# Mutating a minibinder against quinol monooxygenase YgiN

The target is quinol monooxygenase YgiN from Bacteroidota.

Target sequence: MVQVIVFYSVLPIFESPYTTLFSKVRENVLKEDGCIQYELFVSPFNPLRFCLVEKWVSQTALDAHLTTNHMADYFAQSRDFFTDKPIIEIKDIVNERYL

Starting minibinder: MLSSSEIKKVARESYNLFIAAVKENFGPEMTSEPGARRLYKHQKKVANFVAELIDEGYSAEDIKEKVKEALPDFIELIRQ

Modelled complex:
């Protein structure tokens, strides 16, 4: 399994357009084969600071996700919405347990 | 009327001007957590001011100058 965690901040004027755009793209992402998780969280200490948590069954599923038309559309529309380049963490899950 | 790319440029320039003024007047910790929580409503006031100028048909350069002129007033609101 592959885990992706993305950190970014949104320019204040784009806060509402961004959350609308993300909600629409998420509807399509959740229909993709191999999408286990695609959840957006906001910091309680900064309403413009987001953390996107993703989980994919495989690297192949993640690679396919990144080449979809809805992701190309999302990247094109959101490219300049952020204060800085998003930080993307990608990790292979070797072992997983829950409490 | 500004294009989508001009709106994005104006949004970034206005944000950078406001953040720089906040750092100068209150120090850099005001723009990081938890200071950023306090700033949120003020950031939205600046964003609404810029949005109104866009709707009124001002150029990108005029909006930049109007934001610069309004910065002292925005900073004073934070002190209150």
């Amino acid at each position: 399994m592959v885990q992706v965690i993305v950190f970014y901040s949104v320019l204040p004027i784009f806060e509402s357009p961004y959350t609308t755009l993300f909600s629409k793209v998420r509807e399509n992402v959740l229909k993709e084969d191999g999408c286990i998780q695609y959840e957006l969280f906001v910091s309680p200490f900064n309403p413009l600071r987001f953390c996107l948590v993703e989980k994919w069954v495989s690297q192949t599923a993640l690679d396919a996700h990144l080449t979809t038309n809805h992701m190309a559309d999302y990247f094109a529309q959101s490219r300049d919405f952020f204060t800085d380049k998003p930080i993307i963490e990608i990790k292979d899950i070797v072992n997983e347990r829950y409490l | 009327m500004l294009s989508s790319s001009e709106i994005k440029k104006v949004a970034r320039e206005s944000y950078n001007l406001f953040i720089a003024a906040v750092k100068e007047n209150f120090g850099p910790e005001m723009t990081s957590e938890p200071g950023a929580r306090r700033l949120y409503k003020h950031q939205k006031k600046v964003a609404n001011f810029v949005a109104e100028l866009i709707d009124e048909g001002y150029s990108a350069e005029d909006i930049k100058e109007k934001v610069k002129e309004a910065l002292p007033d925005f900073i004073e609101l934070i002190r209150q």

All structures and binding outcomes here are computed predictions, not measurements.

## Round 1: Q43I, K44M, A51K

On the binder's second helix, Gln43 rests against target Pro12 and Ala51 grazes target Ile13. Binder Lys44 hydrogen-bonds to the Pro12 backbone and forms a salt bridge with target Glu15. Which way, if any, do these mutations move predicted binding?

Result: Downward. The variant has no reliable placement on the target, and no single mutation can be blamed. The starting design remains the running best.

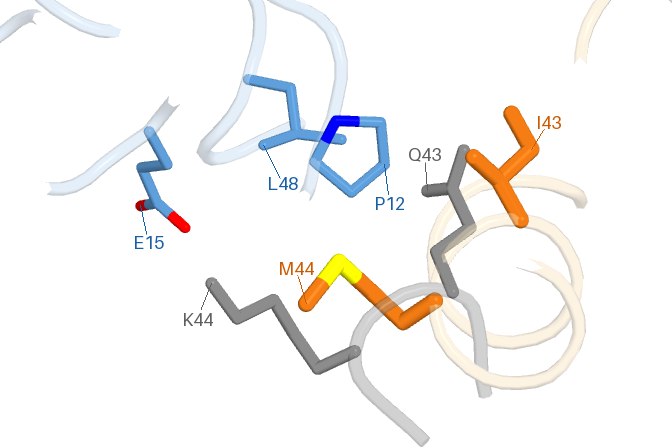
K44M and Q43I, with old side chains gray, new ones orange, and target Pro12, Glu15 and Leu48 blue. In every panel, a dashed line is a polar contact in that particular model; a bond that most other predictions lack is treated as absent in the text.

## Round 2: A11D, E33R, K44F

Binder Ala11 touches target Phe14, binder Glu33 contacts target Ser43 and Phe45, and binder Lys44 supplies the salt bridge. Is this variant predicted to out-bind the running best?

Result: No, it falls far short, with no dependable binding mode. Pressing a charged aspartate against a phenyl ring may be part of the cost.

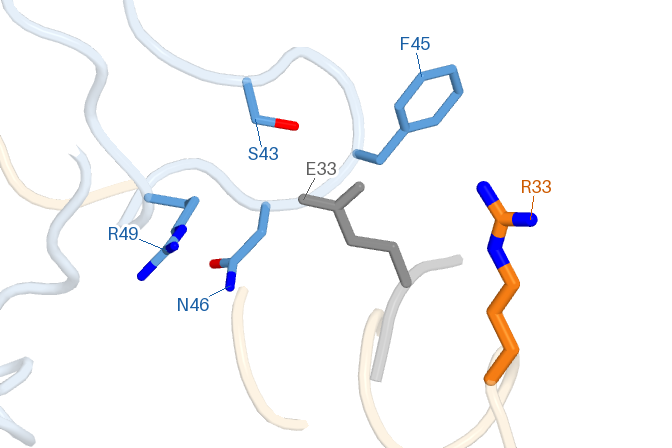
E33R, overlaid on the earlier pose, with target Ser43, Phe45, Asn46 and Arg49.

## Round 3: K8H, A51P

Lys8, on the binder's first helix, lies against target Phe14, Asp80 and Phe81, while binder Ala51 just reaches target Ile13. Does modelled binding rise?

Result: No, it falls sharply, and the docking is uncertain. Histidine lacks lysine's reach, and proline may distort the second helix.

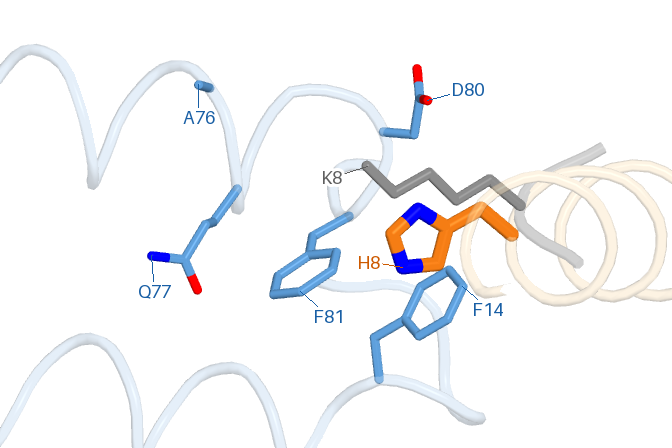
K8H beside target Phe14, Asp80 and Phe81.

## Round 4: I7M, R37W, K44T

Binder Ile7 touches target Phe14, binder Arg37 holds the target loop at Pro44, Phe45 and Pro47, and binder Lys44 pairs with target Glu15. Where does this variant stand in predicted binding?

Result: Far behind the running best. No clear complex emerges, perhaps partly because rigid tryptophan cannot follow the loop as arginine does.

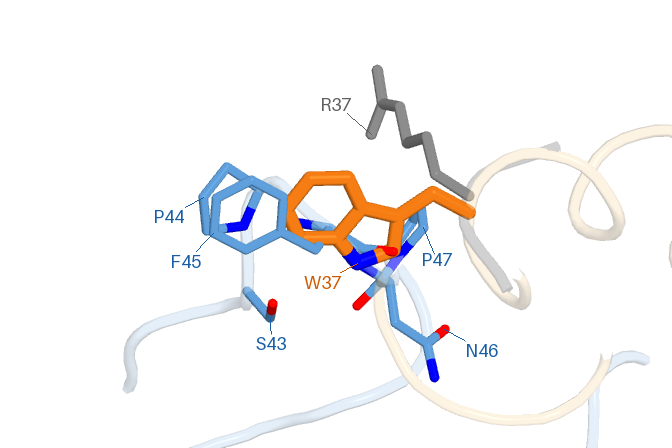
R37W, overlaid on the earlier pose, with target Ser43 through Pro47.

## Round 5: A11L, Q43E

The binder's Ala11 and Gln43 sit against target Phe14 and Pro12, respectively. Is binding expected to be tighter or looser?

Result: Much looser, with no settled placement. Leucine may crowd a space that suits alanine, or glutamate may be repelled by nearby target Glu15.

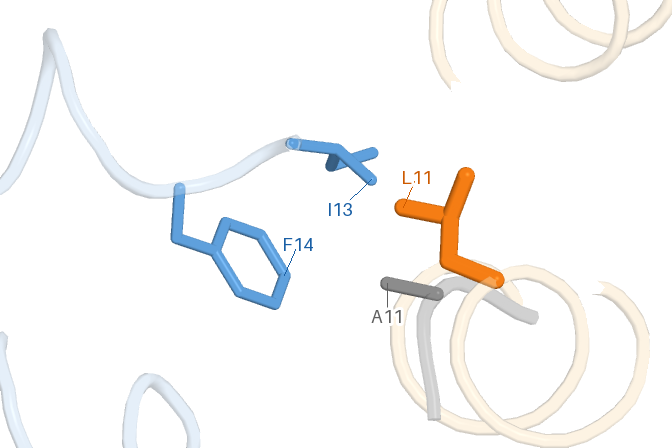
A11L beside target Ile13 and Phe14.

## Round 6: R12K, P28L

Binder Arg12 hydrogen-bonds to the backbone of target Phe82 and Thr83. Pro28, in a binder loop, has no lasting target contact. Is the variant predicted to bind less or more avidly?

Result: Less avidly, and its position is unresolved. Lysine keeps the charge but may miss arginine's hydrogen-bond geometry, though the loop mutation could also matter.

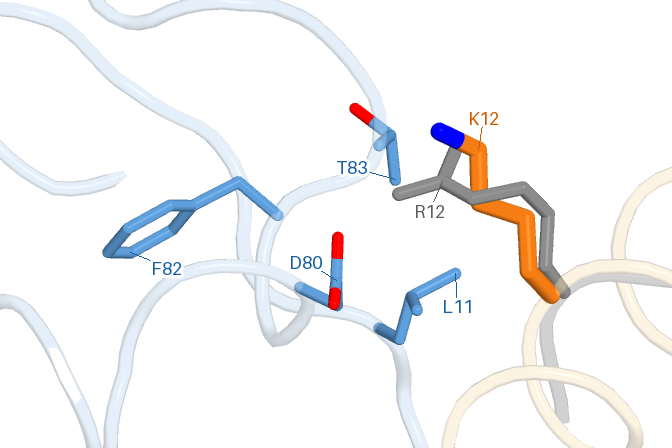
R12K with target Leu11, Asp80, Phe82 and Thr83.

## Round 7: L17I, A51L

Binder Leu17 lies outside the interface, and binder Ala51 only brushes target Ile13. In what direction, if any, does computed binding move?

Result: Upward, and both mutations enter the running best. Binder Leu51 now packs against Ile13, as does binder Ala11. The larger nonpolar side chain plausibly fills a gap, although its effect is not separated from that of L17I.

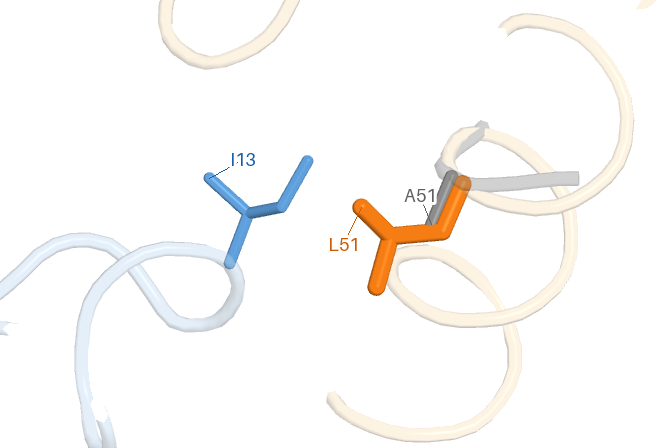
A51L beside target Ile13.

## Round 8: I7Y, E33R, Y40R

Binder Ile7 now skims target Phe14, and binder Glu33 meets target Ser43 and Phe45. Binder Tyr40 hydrogen-bonds to target Glu15 and rests on target Pro47 and Leu48. Can this variant beat the running best in predicted binding?

Result: No, it falls well short and docks unreliably. Arginine could pair with Glu15, but probably cannot replace the tyrosine ring's packing.

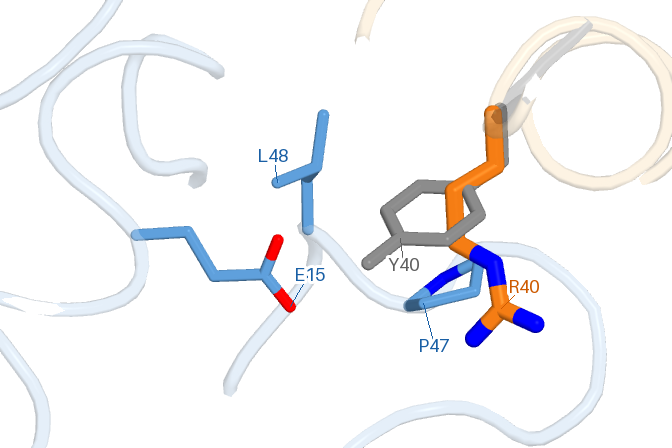
Y40R, overlaid on the earlier pose, with target Glu15, Pro47 and Leu48.

## Round 9: K8E, E33V, Q43N

These mutations alter binder Lys8 by target Phe14, Asp80 and Phe81, binder Glu33 by target Ser43 and Phe45, and binder Gln43 by target Pro12. Does predicted binding rise?

Result: No, it drops steeply, leaving no trustworthy contacts. A negative charge next to Asp80 is one likely contributor.

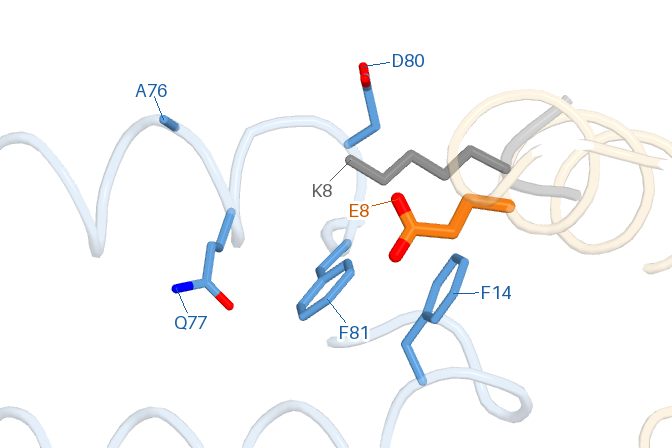
K8E, overlaid on the earlier pose, with target Phe14, Asp80 and Phe81.

## Round 10: K8V, Q43N, K44L

Binder Lys8 spans target Phe14, Asp80 and Phe81, while the binder's Gln43 and Lys44 meet target Pro12 and Glu15, respectively. Where does modelled binding stand against the running best?

Result: Far behind, with no convincing complex. Valine is short and a poorer helix former than lysine, which may account for some of the loss.

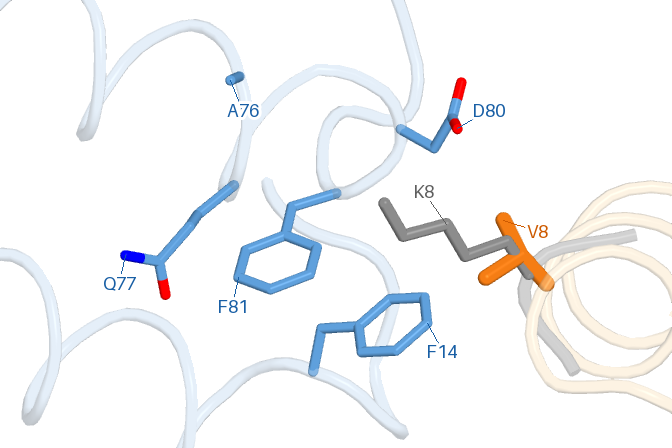
K8V near target Phe14, Asp80 and Phe81.

## Round 11: S14V, K44M, A60P

Binder Lys44 forms its salt bridge with target Glu15. Ser14 and Ala60, on the binder's first and third helices, make no consistent contact. Is predicted binding tighter or looser?

Result: Tighter, and all three mutations carry forward. Binder Met44 trades the salt bridge for packing against target Pro12. Binder Lys8 gains a hydrogen bond to the backbone of target Gln77, while binder Arg12 loses contact with target Leu11.

Flexible, nonpolar methionine probably suits the proline ring. K44M is not isolated here, but its companions now look the likelier cause of the loss in round 1.

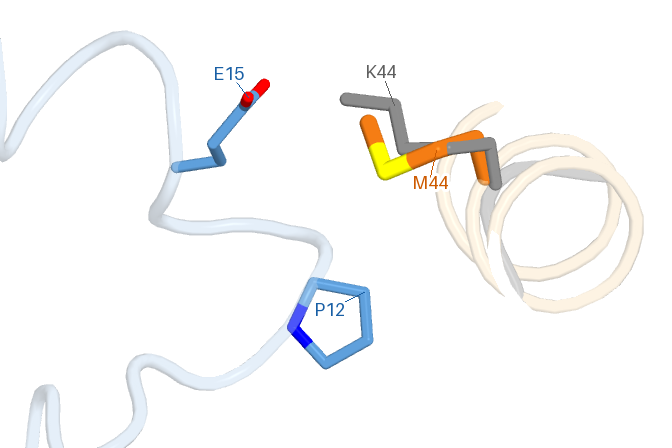
K44M beside target Pro12 and Glu15.

## Round 12: I7A, K8E, Y40F

The binder's Ile7 and Lys8 both touch target Phe14, and Lys8 also bonds to the backbone of target Gln77 and Arg79. Binder Tyr40 hydrogen-bonds to target Glu15. Should we expect this variant to bind less or more avidly?

Result: Far less avidly in the prediction, with no secure placement. Each mutation could hurt: alanine offers less surface, glutamate cannot donate lysine's hydrogen bonds, and phenylalanine lacks tyrosine's hydroxyl.

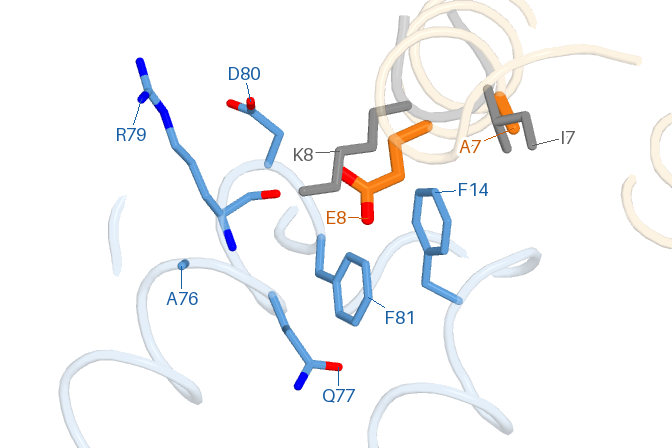
K8E and I7A, overlaid on the earlier pose, with target Phe14, Gln77, Arg79 and Asp80.

## Round 13: N16E, K23E, P34S

Asn16 and Lys23 sit on the binder's first helix and Pro34 on its second, none in regular contact with the target. Which way, if any, does predicted binding move?

Result: Upward, making this the running best. The new residues also stay off the target. Binder Arg12 gains packing against target Thr83, and binder Glu33 loses it against target Phe45. These small shifts do not clearly explain the gain.

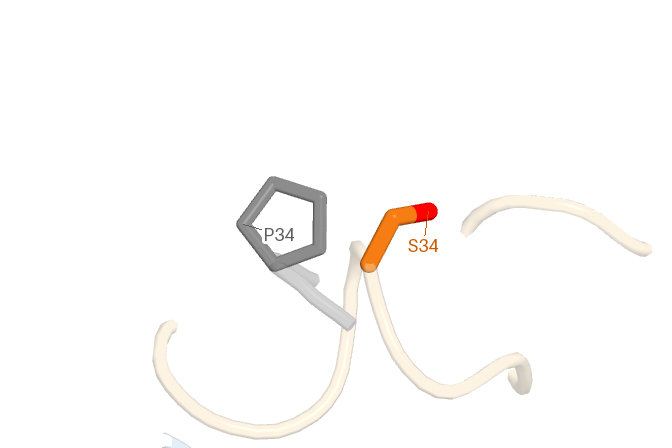
P34S, with no target residue close enough to draw.

## Round 14: R12E, A36V, Q43R

Binder Arg12 holds the backbone of target Phe82 and Thr83. The binder's Ala36 and Gln43 touch target Asn46 and Pro12, respectively. Is the variant predicted to out-bind the running best?

Result: No, it falls far short and docks differently. Binder Glu12 touches target Leu11, binder Val36 makes no stable contact, and binder Arg43 forms a salt bridge with target Glu15. That new pair apparently cannot offset the lost hydrogen bonds and packing.

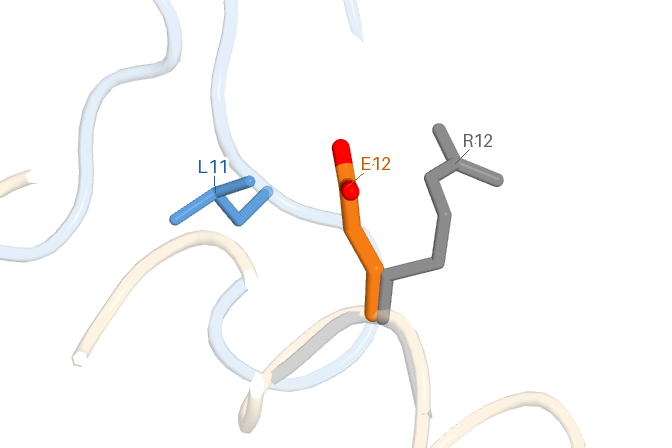
R12E near target Leu11, with the old binder overlaid on the new pose.

## Round 15: I7W, Y15D, Y40L

Binder Ile7 meets target Phe14, binder Tyr15 covers target Leu11, Pro12 and Thr83, and binder Tyr40 covers target Glu15, Pro47 and Leu48. Does computed binding rise?

Result: No, it falls heavily, and the interface is undefined. Removing both tyrosines probably strips away broad packing surfaces.

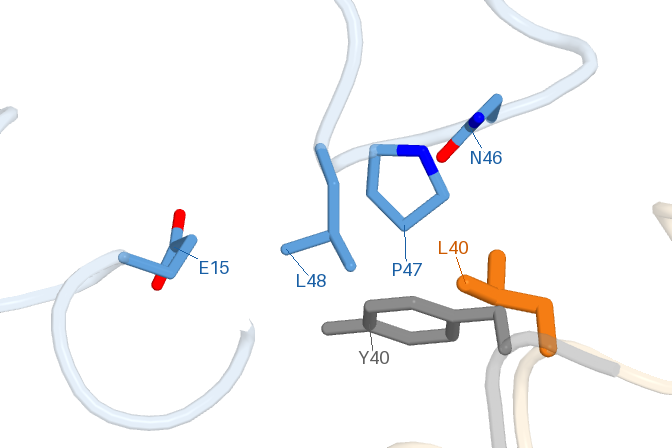
Y40L with target Glu15, Asn46, Pro47 and Leu48.

## Round 16: A36S, M44K

Binder Ala36 rests against target Asn46, and binder Met44 against target Pro12. Where does this variant place in predicted binding?

Result: Far behind the running best. Binder Ser36 keeps the Asn46 contact, and binder Lys44 regains its Pro12 hydrogen bond and its salt bridge with target Glu15. Binder Arg12 loses its packing against target Thr83. The polar bonds may not repay the cost of taking lysine out of water, though serine could share the blame.

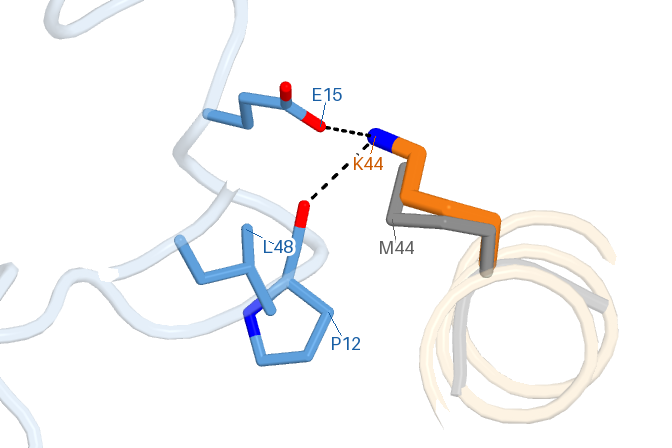
M44K beside target Pro12, Glu15 and Leu48.

## Round 17: A11N, R37Y, Y40W

The binder's Ala11 and Arg37 contact target Phe14 and Phe45, respectively, and its Tyr40 hydrogen-bonds to target Glu15. Is modelled binding tighter or looser?

Result: Much looser, with no reliable geometry. The bulkier replacements may crowd the interface, and tryptophan gives up tyrosine's hydroxyl.

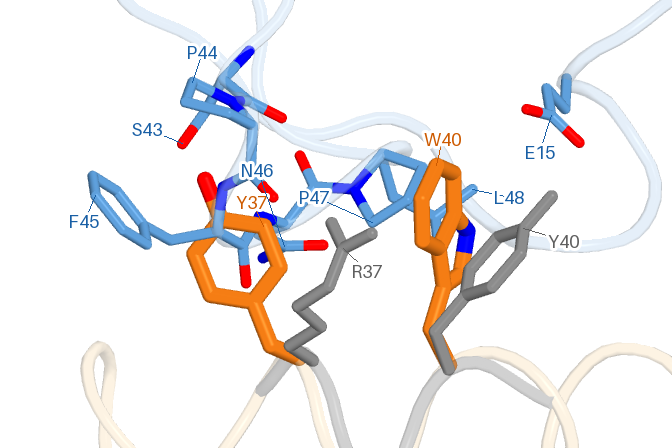
Y40W and R37Y, overlaid on the earlier pose, with target Glu15 and Ser43 through Leu48.

## Round 18: M44K, A47L

Binder Met44 touches target Pro12, and binder Ala47 nestles against target Pro12 and Ile13. Is this variant predicted to bind less or more avidly?

Result: Far less avidly. Binder Leu47 keeps both contacts, but binder Lys44 only grazes target Glu15. Binder Arg12 gains contacts with target Leu11 and Asp80, while binder Ile7 leaves target Phe14 and binder Lys8 loses its backbone partners, target Gln77 and Arg79. Leucine may wedge the binder out of position, and lysine may again cost packing.

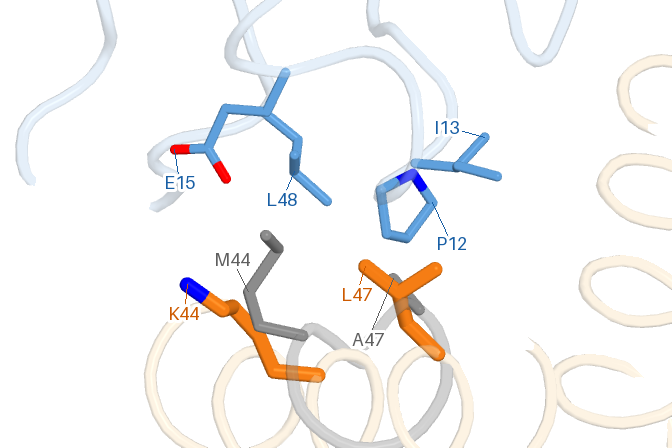
A47L and M44K with target Pro12, Ile13, Glu15 and Leu48.

## What this target wants

The overall best is the round 13 design, which has a confidently modelled interface and is predicted to bind far better than the start. It carries S14V, N16E, L17I, K23E, P34S, K44M, A51L and A60P.

Final sequence: MLSSSEIKKVAREVYEIFIAAVEENFGPEMTSESGARRLYKHQMKVANFVLELIDEGYSPEDIKEKVKEALPDFIELIRQ

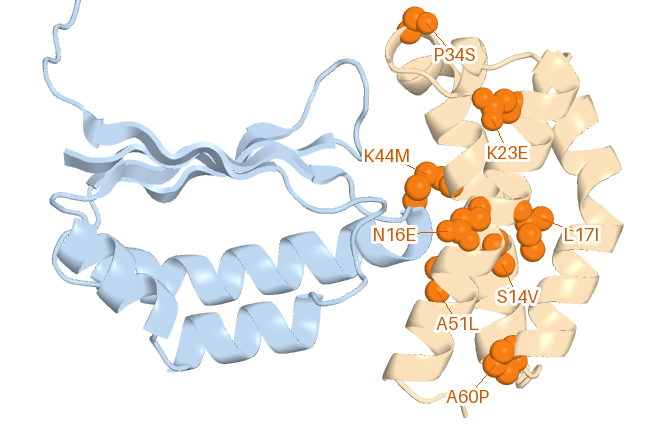
The final complex, with the target pale blue, the binder pale orange and side chains that differ from the start as orange spheres.

Every round combines mutations, so the preferences of single positions are inferences.

The predictions favor nonpolar cover over target Pro12, Ile13 and Phe14. The binder supplies it with larger side chains at Ile7, Met44, Val50 and Leu51, small ones at Ala11 and Ala47, and additional packing from Tyr15 and Gln43.

On one flank, they favor long, positive hydrogen-bond donors: binder Lys8 and Arg12 reach the target backbone between Gln77 and Thr83. On the other, binder Ala36, Arg37 and Tyr40 fit the target loop from Phe45 to Leu48, with Tyr40 also bonding to target Glu15. Positions outside the interface may matter too, since every predicted gain includes at least one.

The predictions disfavor variants with acidic residues at binder positions 8 or 12, larger side chains at 11, 36 or 47, aromatic rings at 37, or either interface tyrosine replaced. At binder position 44, they favor nonpolar packing against target Pro12 over a salt bridge to target Glu15.